Scientist: The target is a helix-turn-helix transcriptional regulator from Aeromonas, possibly just one domain of it, and the site spans helical surface and a loop near the N-terminus. The binder is an antibody Fv, numbered sequentially along each chain.

Target sequence: MNQNKPVLITEKQVVELTAVSRSTLRRWIKDPRVKFPSFVKIGPNSIRWKIDEVLSFIERQAEGVR

Starting antibody: VH: EVQLLESGGGLVQPGGSLRLSCAASGLTSDRHAMTWVRQAPGKGLEWVSGIIPLLDLTYYADSVKGRFTISRDNSKNTLYLQMNSLRAEDTAVYYCAKGKGLRNYLAYWGQGTLVTVSS VL: DIQMTQSPSSLSASVGDRVTITCRSSQGIDNRLAWYQQKPEKAPQSLIYAASRLASGVPSRFSGSGSGTDFTLTISNLQPEDFATYYCQQSYNLLLTFGGGTKVEIK

Predicted structure:
């Protein structure tokens, strides 16, 4: 029963994966120039990110940092 | 260099259970997915399950969801695949594989362990 | 799931030939495509990643090209040790999928 749904991760998992503070992550989310992936809501007070989009973001950041 | 070694394969009856192990050595990263890929006799490669250890994130192919459980022993750098409710179509060589970098081509493969599900 | 369609399913060629194997994805996957070589009775080995980059130790007679949905593996100057089955695999998302494989037989 695979319905082509992306793998979703929590804010805590995003913090672990990006290795930035929660406050830095919150700034990235609000700043359109950063182009951090949009979250999805899966219920009241429950947000998730598509892991593949977060991974793509991290890869773009690594390419920009020498 | 990363080395992967599978074990635990064998003959089991339908409905039975089996646990596969994959010992990893060399430089490894908790950020990279570790995965199980299987190959039925004479057939192609089929992805089964993956884990990203840093995130304690597990994910599964539909064909095994609810029957198989992937896990990792934090202290031993060992990946497991617990297989329950085995069916004849689960017969395959099971490979452990690991990515390199954040996005996941499978740079490292073990030699495989054979699981045969037969009456 | 991202479906990967690989062709041909098999081919026969002579030593020295140039062979081409194709792989098509059901959606755009950028350059997130890998190729694997599997010799009989052996585990797969990484051959190409990011569509065109050779894995460590892979001879330069192997090359990959393509982006988006259409990808090609080319073996120039085919050698006897290239007798194997070749698989493409999308690395665009964590739910991995493989092509059906191409068996290359030496005449």
């Amino acid at each position: 029963m695979n319905q082509n749904k992306p793998v979703l991760i929590t804010e805590k998992q995003v913090v672990e994966l990006t290795a930035v503070s929660r406050s830095t992550l919150r700034r990235w989310i609000k700043d359109p120039r950063v182009k951090f992936p949009s979250f999805v809501k899966i219920g009241p007070n429950s947000i998730r990110w598509k892991i593949d989009e977060v991974l793509s973001f991290i890869e773009r950041q690594a390419e920009g940092v020498r | 260099e990363v080395q992967l070694l599978e074990s635990g394969g064998g003959l089991v009856q339908p409905g039975g259970s089996l646990r596969l192990s994959c010992a990893a050595s060399g430089l490894t990263s908790d950020r990279h997915a570790m995965t199980w890929v299987r190959q039925a006799p004479g057939k192609g490669l089929e992805w089964v399950s993956g884990i990203i250890p840093l995130l304690d994130l597990t994910y599964y192919a539909d064909s095994v969801k609810g029957r198989f459980t992937i896990s990792r022993d934090n202290s031993k750098n060992t990946l497991y695949l617990q297989m329950n409710s085995l069916r004849a179509e689960d017969t395959a060589v099971y490979y452990c594989a690991k990515g390199k970098g954040l996005r996941n081509y499978l740079a490292y493969w073990g030699q495989g362990t054979l699981v045969t599900v037969s009456s | 799931d991202i479906q990967m369609t690989q062709s041909p399913s098999s081919l026969s060629a002579s030593v020295g030939d140039r062979v081409t194997i194709t792989c098509r994805s059901s959606q755009g996957i950028d350059n997130r495509l890998a190729w694997y070589q599997q010799k009989p009775e052996k585990a797969p080995q990484s051959l190409i990643y990011a569509a065109s980059r050779l894995a460590s130790g892979v001879p330069s007679r192997f090359s990959g090209s393509g982006s988006g949905t259409d990808f090609t593996l080319t073996i120039s100057n085919l050698q006897p040790e290239d007798f194997a089955t070749y698989y493409c695999q999308q690395s665009y998302n964590l739910l991995l999928t493989f092509g059906g494989g191409t068996k290359v037989e030496i005449k």

Colleague: On the target, the loop supplies Asn4, Lys5, Val7, Leu8 and Ile9. Helices supply Gln13, Glu16 and Leu17, along with Ile51, Asp52, Leu55, Ser56, Ile58 and Glu59. All the structures and binding effects here come from computer prediction, not from laboratory measurement.

Scientist: Taking the starting antibody as the working design, what does heavy-chain L57Y/light-chain L95I do?

Colleague: It is predicted to weaken binding. Heavy-chain Leu57 in CDR-H2 packs against target Val7 and Ile9, and light-chain Leu95 in CDR-L3 also meets Val7. The variant has no reliable pose. A bulky ring or a differently branched side chain may fit this loop poorly, but either mutation could be responsible.

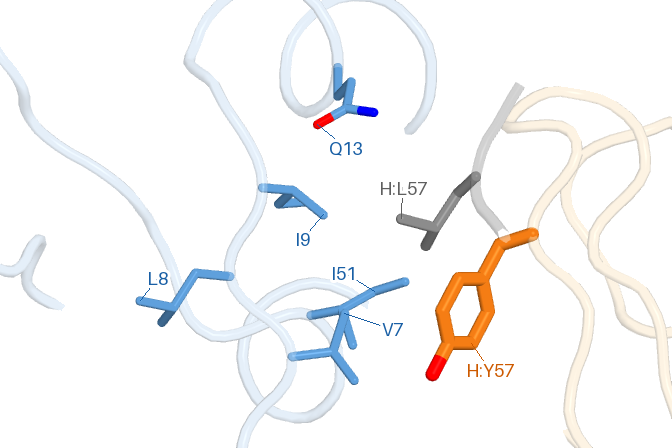
Heavy-chain L57Y near target Val7 and Ile9, with the old side chain gray, the new one orange and target residues blue. In every panel, a dashed line is a polar contact in that particular model; the text counts only contacts that most of the models share.

Scientist: How about heavy-chain L57G/light-chain L94E?

Colleague: That is predicted to weaken binding sharply. Light-chain Leu94 in CDR-L3 packs on target Val7 and Ile51, and its backbone hydrogen-bonds to Asp52. The variant cannot be placed confidently. Glutamate would bring negative charge beside that aspartate, while glycine removes the heavy-chain side chain covering the target's loop, so both may cost something.

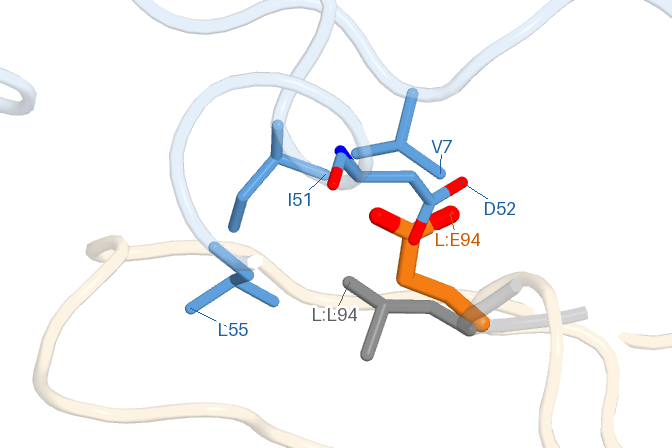
Light-chain L94E laid onto the earlier pose, with target Val7, Ile51 and Asp52.

Scientist: And light-chain L94A alone?

Colleague: Binding is predicted to weaken, and the pose becomes uncertain. Alanine can still make a backbone hydrogen bond, so the likely loss is leucine's hydrophobic reach to target Val7 and Ile51.

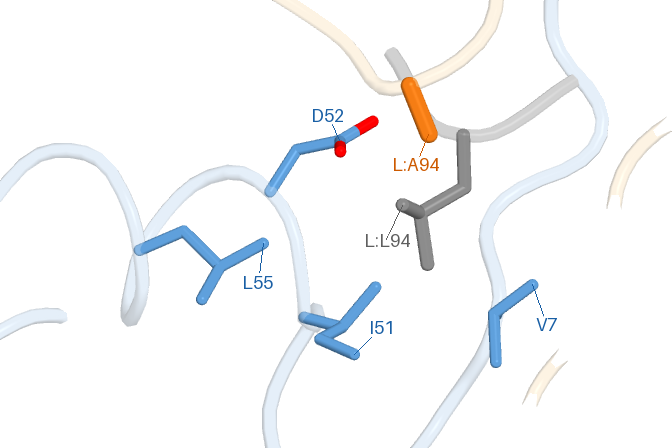
Light-chain L94A beside target Val7, Ile51 and Asp52.

Scientist: What happens with heavy-chain L55V/L57S, both in CDR-H2?

Colleague: The pair is predicted to weaken binding greatly. Heavy-chain Leu55 rests on target Gln13 and Leu17, with a backbone hydrogen bond to Gln13. No dependable pose emerges after the change. Valine is shorter, and serine is small and polar, so together they probably leave hydrophobic surface uncovered.

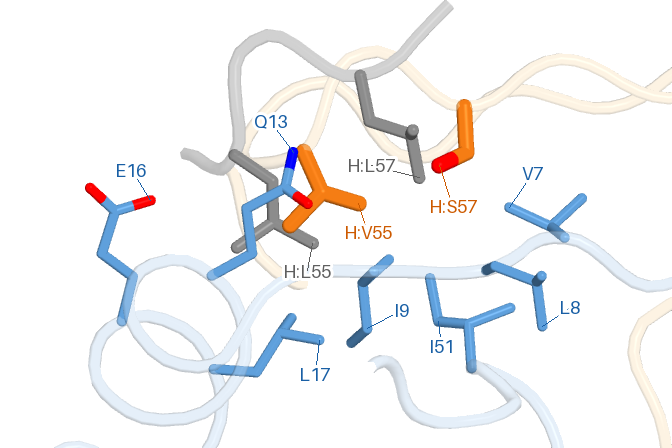
Heavy-chain L55V/L57S with target Val7, Ile9, Gln13 and Leu17.

Scientist: What about heavy-chain L54D/R103A?

Colleague: It is predicted to weaken binding by a wide margin. Heavy-chain Leu54 in CDR-H2 only grazes target Glu16, while Arg103 in CDR-H3 hydrogen-bonds to target Ser56 and lies against Glu59. The variant's placement is unresolved. Adding an acid and removing a positive charge plausibly both suit this acidic surface badly.

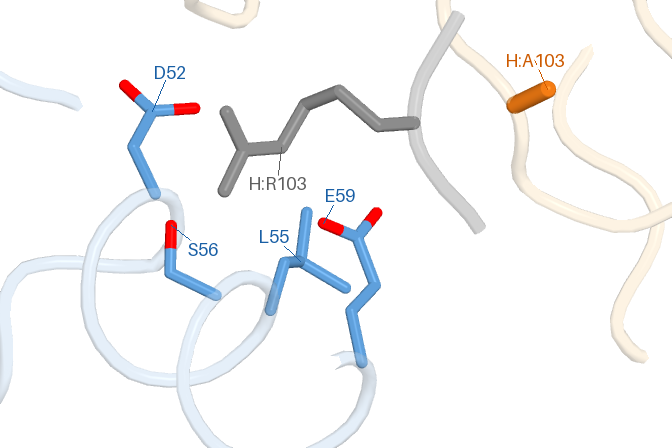
Heavy-chain R103A laid onto the earlier pose, with target Ser56 and Glu59.

Scientist: How does light-chain L94I fare?

Colleague: It is predicted to strengthen binding, and it becomes the working design. Isoleucine keeps the packing on target Val7 and Ile51 and the backbone bond to Asp52, while heavy-chain Leu102 in CDR-H3 gains contact with target Leu55. Branching closer to the backbone may seat the loop better, though the residue's own partners are unchanged.

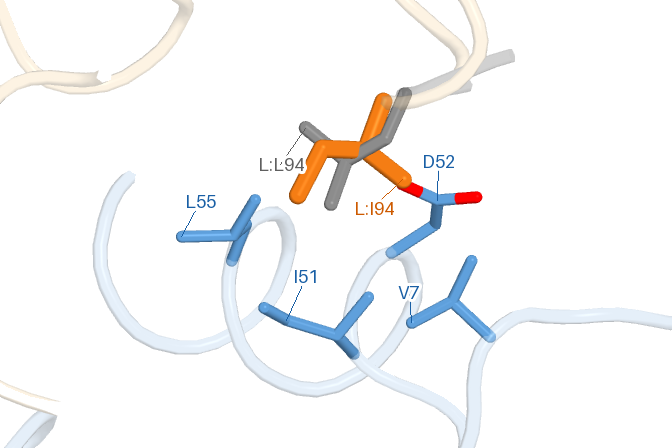
Light-chain L94I among target Val7, Ile51, Asp52 and Leu55.

Scientist: From there, what does light-chain R32H/I94G do?

Colleague: This variant is predicted to weaken binding severely. Light-chain Arg32 in CDR-L1 forms a salt bridge with target Glu59, which a mostly neutral histidine is unlikely to reproduce. Glycine removes the side chain facing target Val7 and Ile51, echoing the alanine result. Without a trustworthy pose, the effects can't be separated.

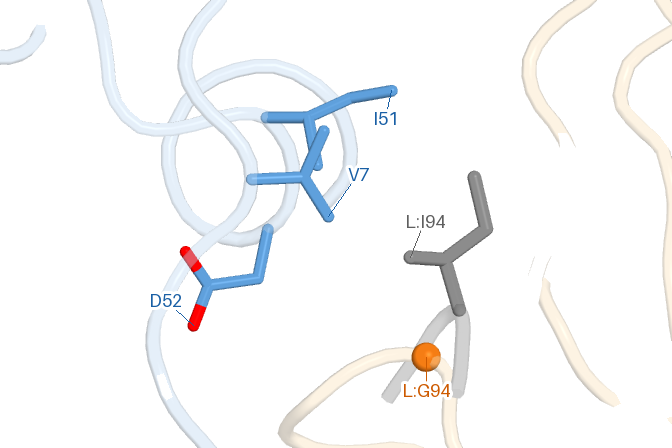
Light-chain I94G next to target Val7, Ile51 and Asp52.

Scientist: And heavy-chain L54T/L55D?

Colleague: It is predicted to weaken binding substantially. In the working design both leucines pack on target Glu16, and heavy-chain Leu55 also holds Gln13 and Leu17. Neither replacement keeps a steady contact. The pose shifts, taking heavy-chain Leu57 and light-chain Leu95 off the target's loop. Aspartate may be both repelled by Glu16 and unsuited to the hydrophobic surface.

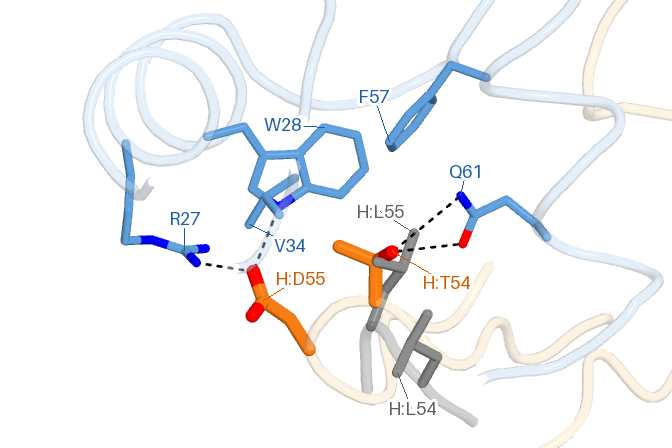
Heavy-chain L54T/L55D with the old binder laid onto the new pose, near target Arg27, Trp28 and Phe57.

Scientist: What does heavy-chain L55G do by itself?

Colleague: That one mutation is predicted to weaken binding drastically, leaving no credible pose. Glycine can't pack against target Gln13, Glu16 or Leu17, and its flexibility may unsettle the backbone bond to Gln13. This position appears to need a substantial side chain.

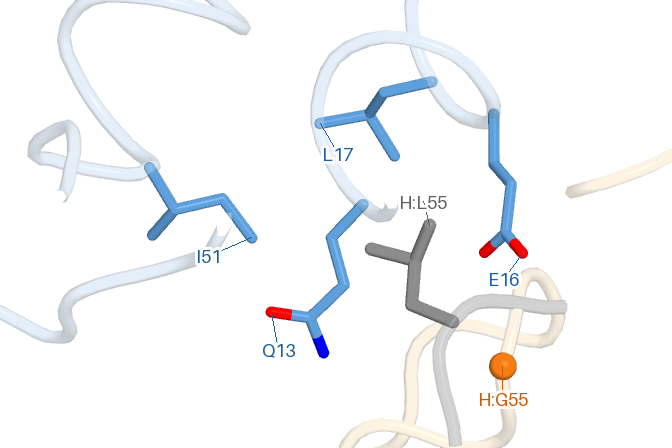
Heavy-chain L55G facing target Gln13, Glu16 and Leu17.

Scientist: What about light-chain I29N, in CDR-L1?

Colleague: It is predicted to leave binding essentially unchanged. Neither isoleucine nor asparagine touches the target consistently, which probably explains the indifference. The working design keeps light-chain Ile29.

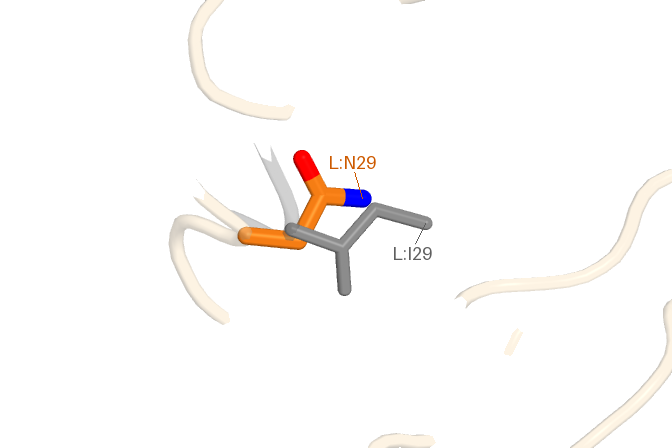
Light-chain I29N, with no target residue close enough to draw.

Scientist: How does heavy-chain L55I/light-chain N93I turn out?

Colleague: Together they are predicted to strengthen binding, and both enter the working design. Heavy-chain Ile55 preserves leucine's backbone bond to target Gln13 and its packing on Gln13, Glu16 and Leu17. In CDR-L3, light-chain Asn93 only brushes target Asp52, whereas isoleucine packs against it. That closer fit could help, but neither mutation is tested alone.

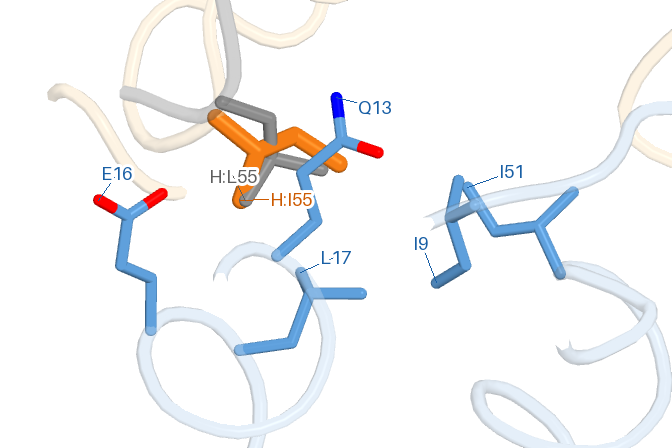
Heavy-chain L55I with target Gln13, Glu16 and Leu17.

Scientist: And light-chain R32H/Y92H?

Colleague: This pair is predicted to strengthen binding and is carried forward. Light-chain His32 replaces the salt bridge to target Glu59 with a hydrogen bond and packing. His92 in CDR-L3, like the tyrosine, hardly reaches target Asp52. Heavy-chain Leu102 gains packing on Glu59 as Arg103 loses it, and light-chain Asp30 comes close to that glutamate despite their like charges.

Scientist: So the light-chain salt bridge is dispensable?

Colleague: In this combination, apparently. A compact ring may fit Glu59 better, though the credit belongs to the pair. It also suggests that glycine was the main liability in light-chain R32H/I94G.

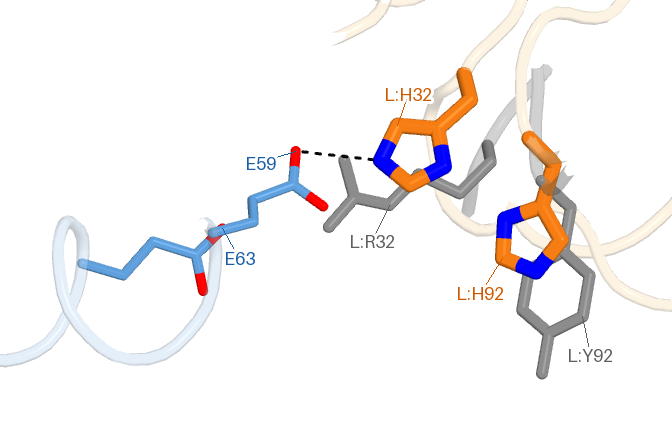
Light-chain R32H/Y92H with target Glu59 and Glu63.

Scientist: What comes of heavy-chain Y59T/light-chain H92E?

Colleague: Binding is predicted to weaken. In CDR-H2, threonine packs on target Val7, which tyrosine only skims. Light-chain Glu92 stays marginal to target Asp52, and light-chain Asp30 no longer crowds target Glu59. These contacts don't explain the decline, though extra negative charge near Asp52 might contribute.

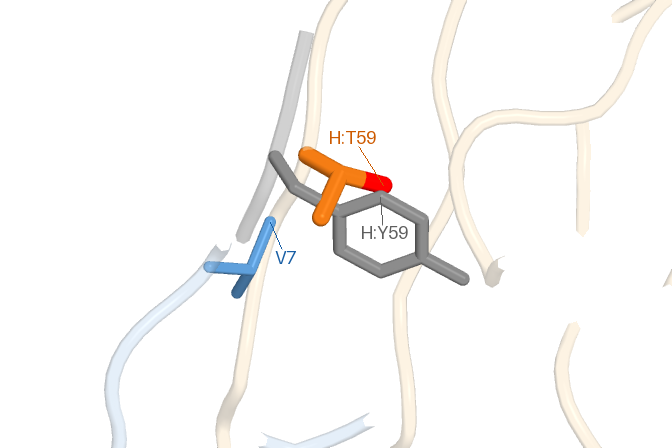
Heavy-chain Y59T beside target Val7.

Scientist: What about light-chain I94Y?

Colleague: It is predicted to weaken binding considerably. Tyrosine packs on target Ile51 and Leu55 but gives up Val7 and the backbone bond to Asp52, and light-chain Leu95 loses Val7 too. Heavy-chain Leu54, Leu102 and Arg103 gain packing on target Glu16, Leu55 and Glu59, respectively, without making up the difference. The ring seems too large to let CDR-L3 sit properly.

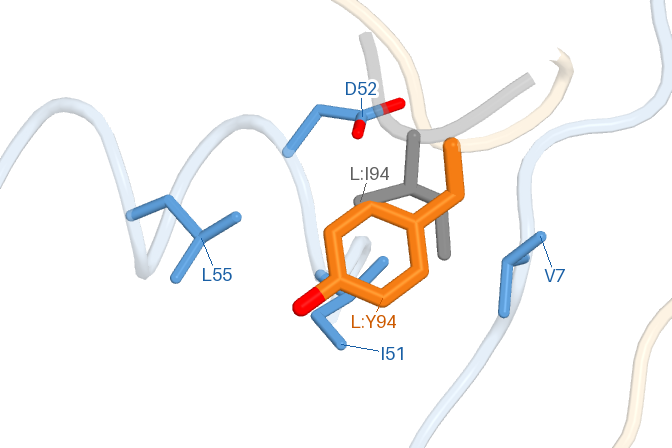
Light-chain I94Y among target Val7, Ile51, Asp52 and Leu55.

Scientist: And heavy-chain I55T/L102Y?

Colleague: That is predicted to weaken binding markedly. Heavy-chain Ile55 packs on and hydrogen-bonds to target Gln13, while Leu102 lies against target Ile58 and Glu59. The variant yields no convincing pose. Threonine keeps the branching but is smaller and more polar, and tyrosine may crowd the helix, so either could be the cause.

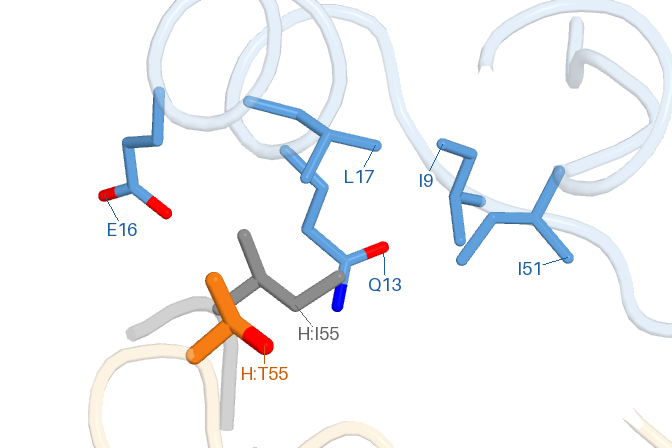
Heavy-chain I55T laid onto the earlier pose, with target Gln13, Glu16 and Leu17.

Scientist: How does heavy-chain L57Y/light-chain I94M do?

Colleague: It is predicted to weaken binding steeply. Both original residues meet target Val7, with heavy-chain Leu57 also covering Ile9 and light-chain Ile94 engaging Ile51 and Asp52. The new pose is too uncertain to interpret. Flexible, unbranched methionine may fit less snugly, but the tyrosine also appears in an earlier unfavorable pair.

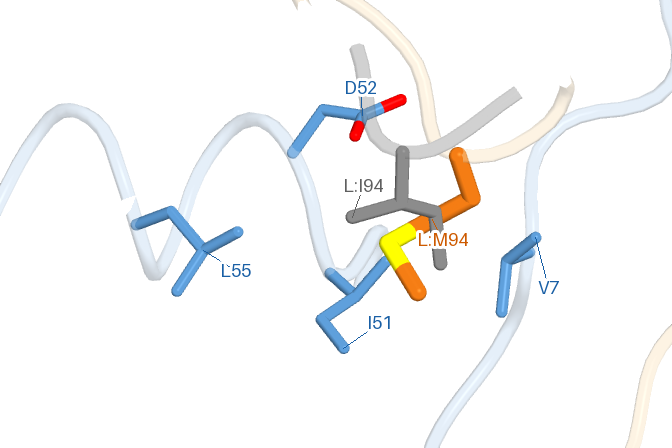
Light-chain I94M near target Val7, Ile51 and Asp52.

Scientist: What does heavy-chain R103Q/light-chain I94L do?

Colleague: The combination is predicted to weaken binding a great deal. Heavy-chain Arg103 now packs on target Leu55, hydrogen-bonds to Ser56 and forms a salt bridge with Glu59, whereas glutamine manages only a faint touch on Glu59. Light-chain Leu94 keeps target Ile51 and the bond to Asp52 but trades Val7 for Leu55. Heavy-chain Leu54 picks up target Leu17. Losing arginine's reach and charge probably matters, although the leucine also reverses an earlier gain.

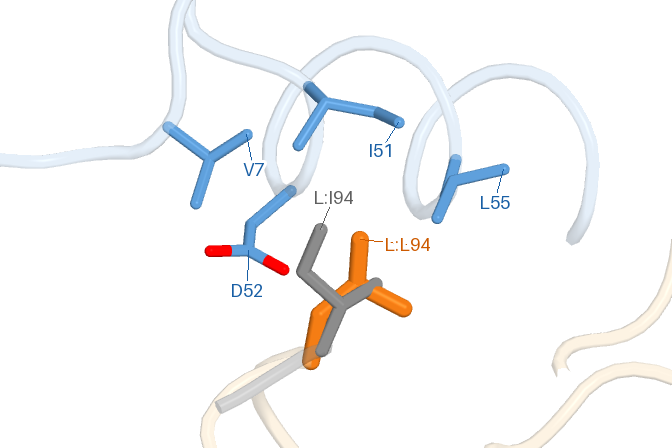
Light-chain I94L with target Val7, Ile51, Asp52 and Leu55.

Scientist: Which design comes out best overall?

Colleague: The one combining heavy-chain L55I with light-chain R32H/Y92H/N93I/L94I. It is predicted to bind far more strongly than the starting antibody, with a confidently modelled interface.

Its sequence is: VH: EVQLLESGGGLVQPGGSLRLSCAASGLTSDRHAMTWVRQAPGKGLEWVSGIIPLIDLTYYADSVKGRFTISRDNSKNTLYLQMNSLRAEDTAVYYCAKGKGLRNYLAYWGQGTLVTVSS VL: DIQMTQSPSSLSASVGDRVTITCRSSQGIDNHLAWYQQKPEKAPQSLIYAASRLASGVPSRFSGSGSGTDFTLTISNLQPEDFATYYCQQSHIILLTFGGGTKVEIK

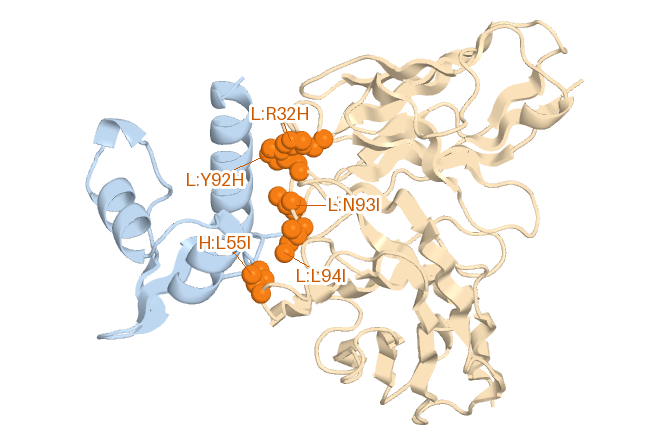
The whole final complex, with the target pale blue, the binder pale orange and side chains that differ from the start as orange spheres.

Scientist: So what does this target want from a binder?

Colleague: The predictions favor branched hydrophobic side chains of about leucine's size. The clearest cases are light-chain Ile94 against target Val7 and Ile51, and isoleucine or leucine at heavy-chain position 55 against target Gln13, each backed by a backbone hydrogen bond. Heavy-chain Leu57 and light-chain Leu95 cover the target's loop, heavy-chain Leu102 meets target Ile58, and light-chain Ile93 meets target Asp52, though these are only ever changed alongside other mutations.

Around target Ser56 and Glu59, the predictions favor a long, positive side chain, heavy-chain Arg103, with light-chain His32 as another hydrogen-bond partner for Glu59. Heavy-chain Arg31 in CDR-H1 keeps a hydrogen bond to the backbone of target Leu17, but is never varied.

They disfavor stripping the side chain from heavy-chain position 55 or light-chain position 94, and putting tyrosine at the latter. On evidence from paired mutations, it also looks best to avoid small polar residues or bulky rings at the hydrophobic contacts, and new acids near target Glu16 or Asp52.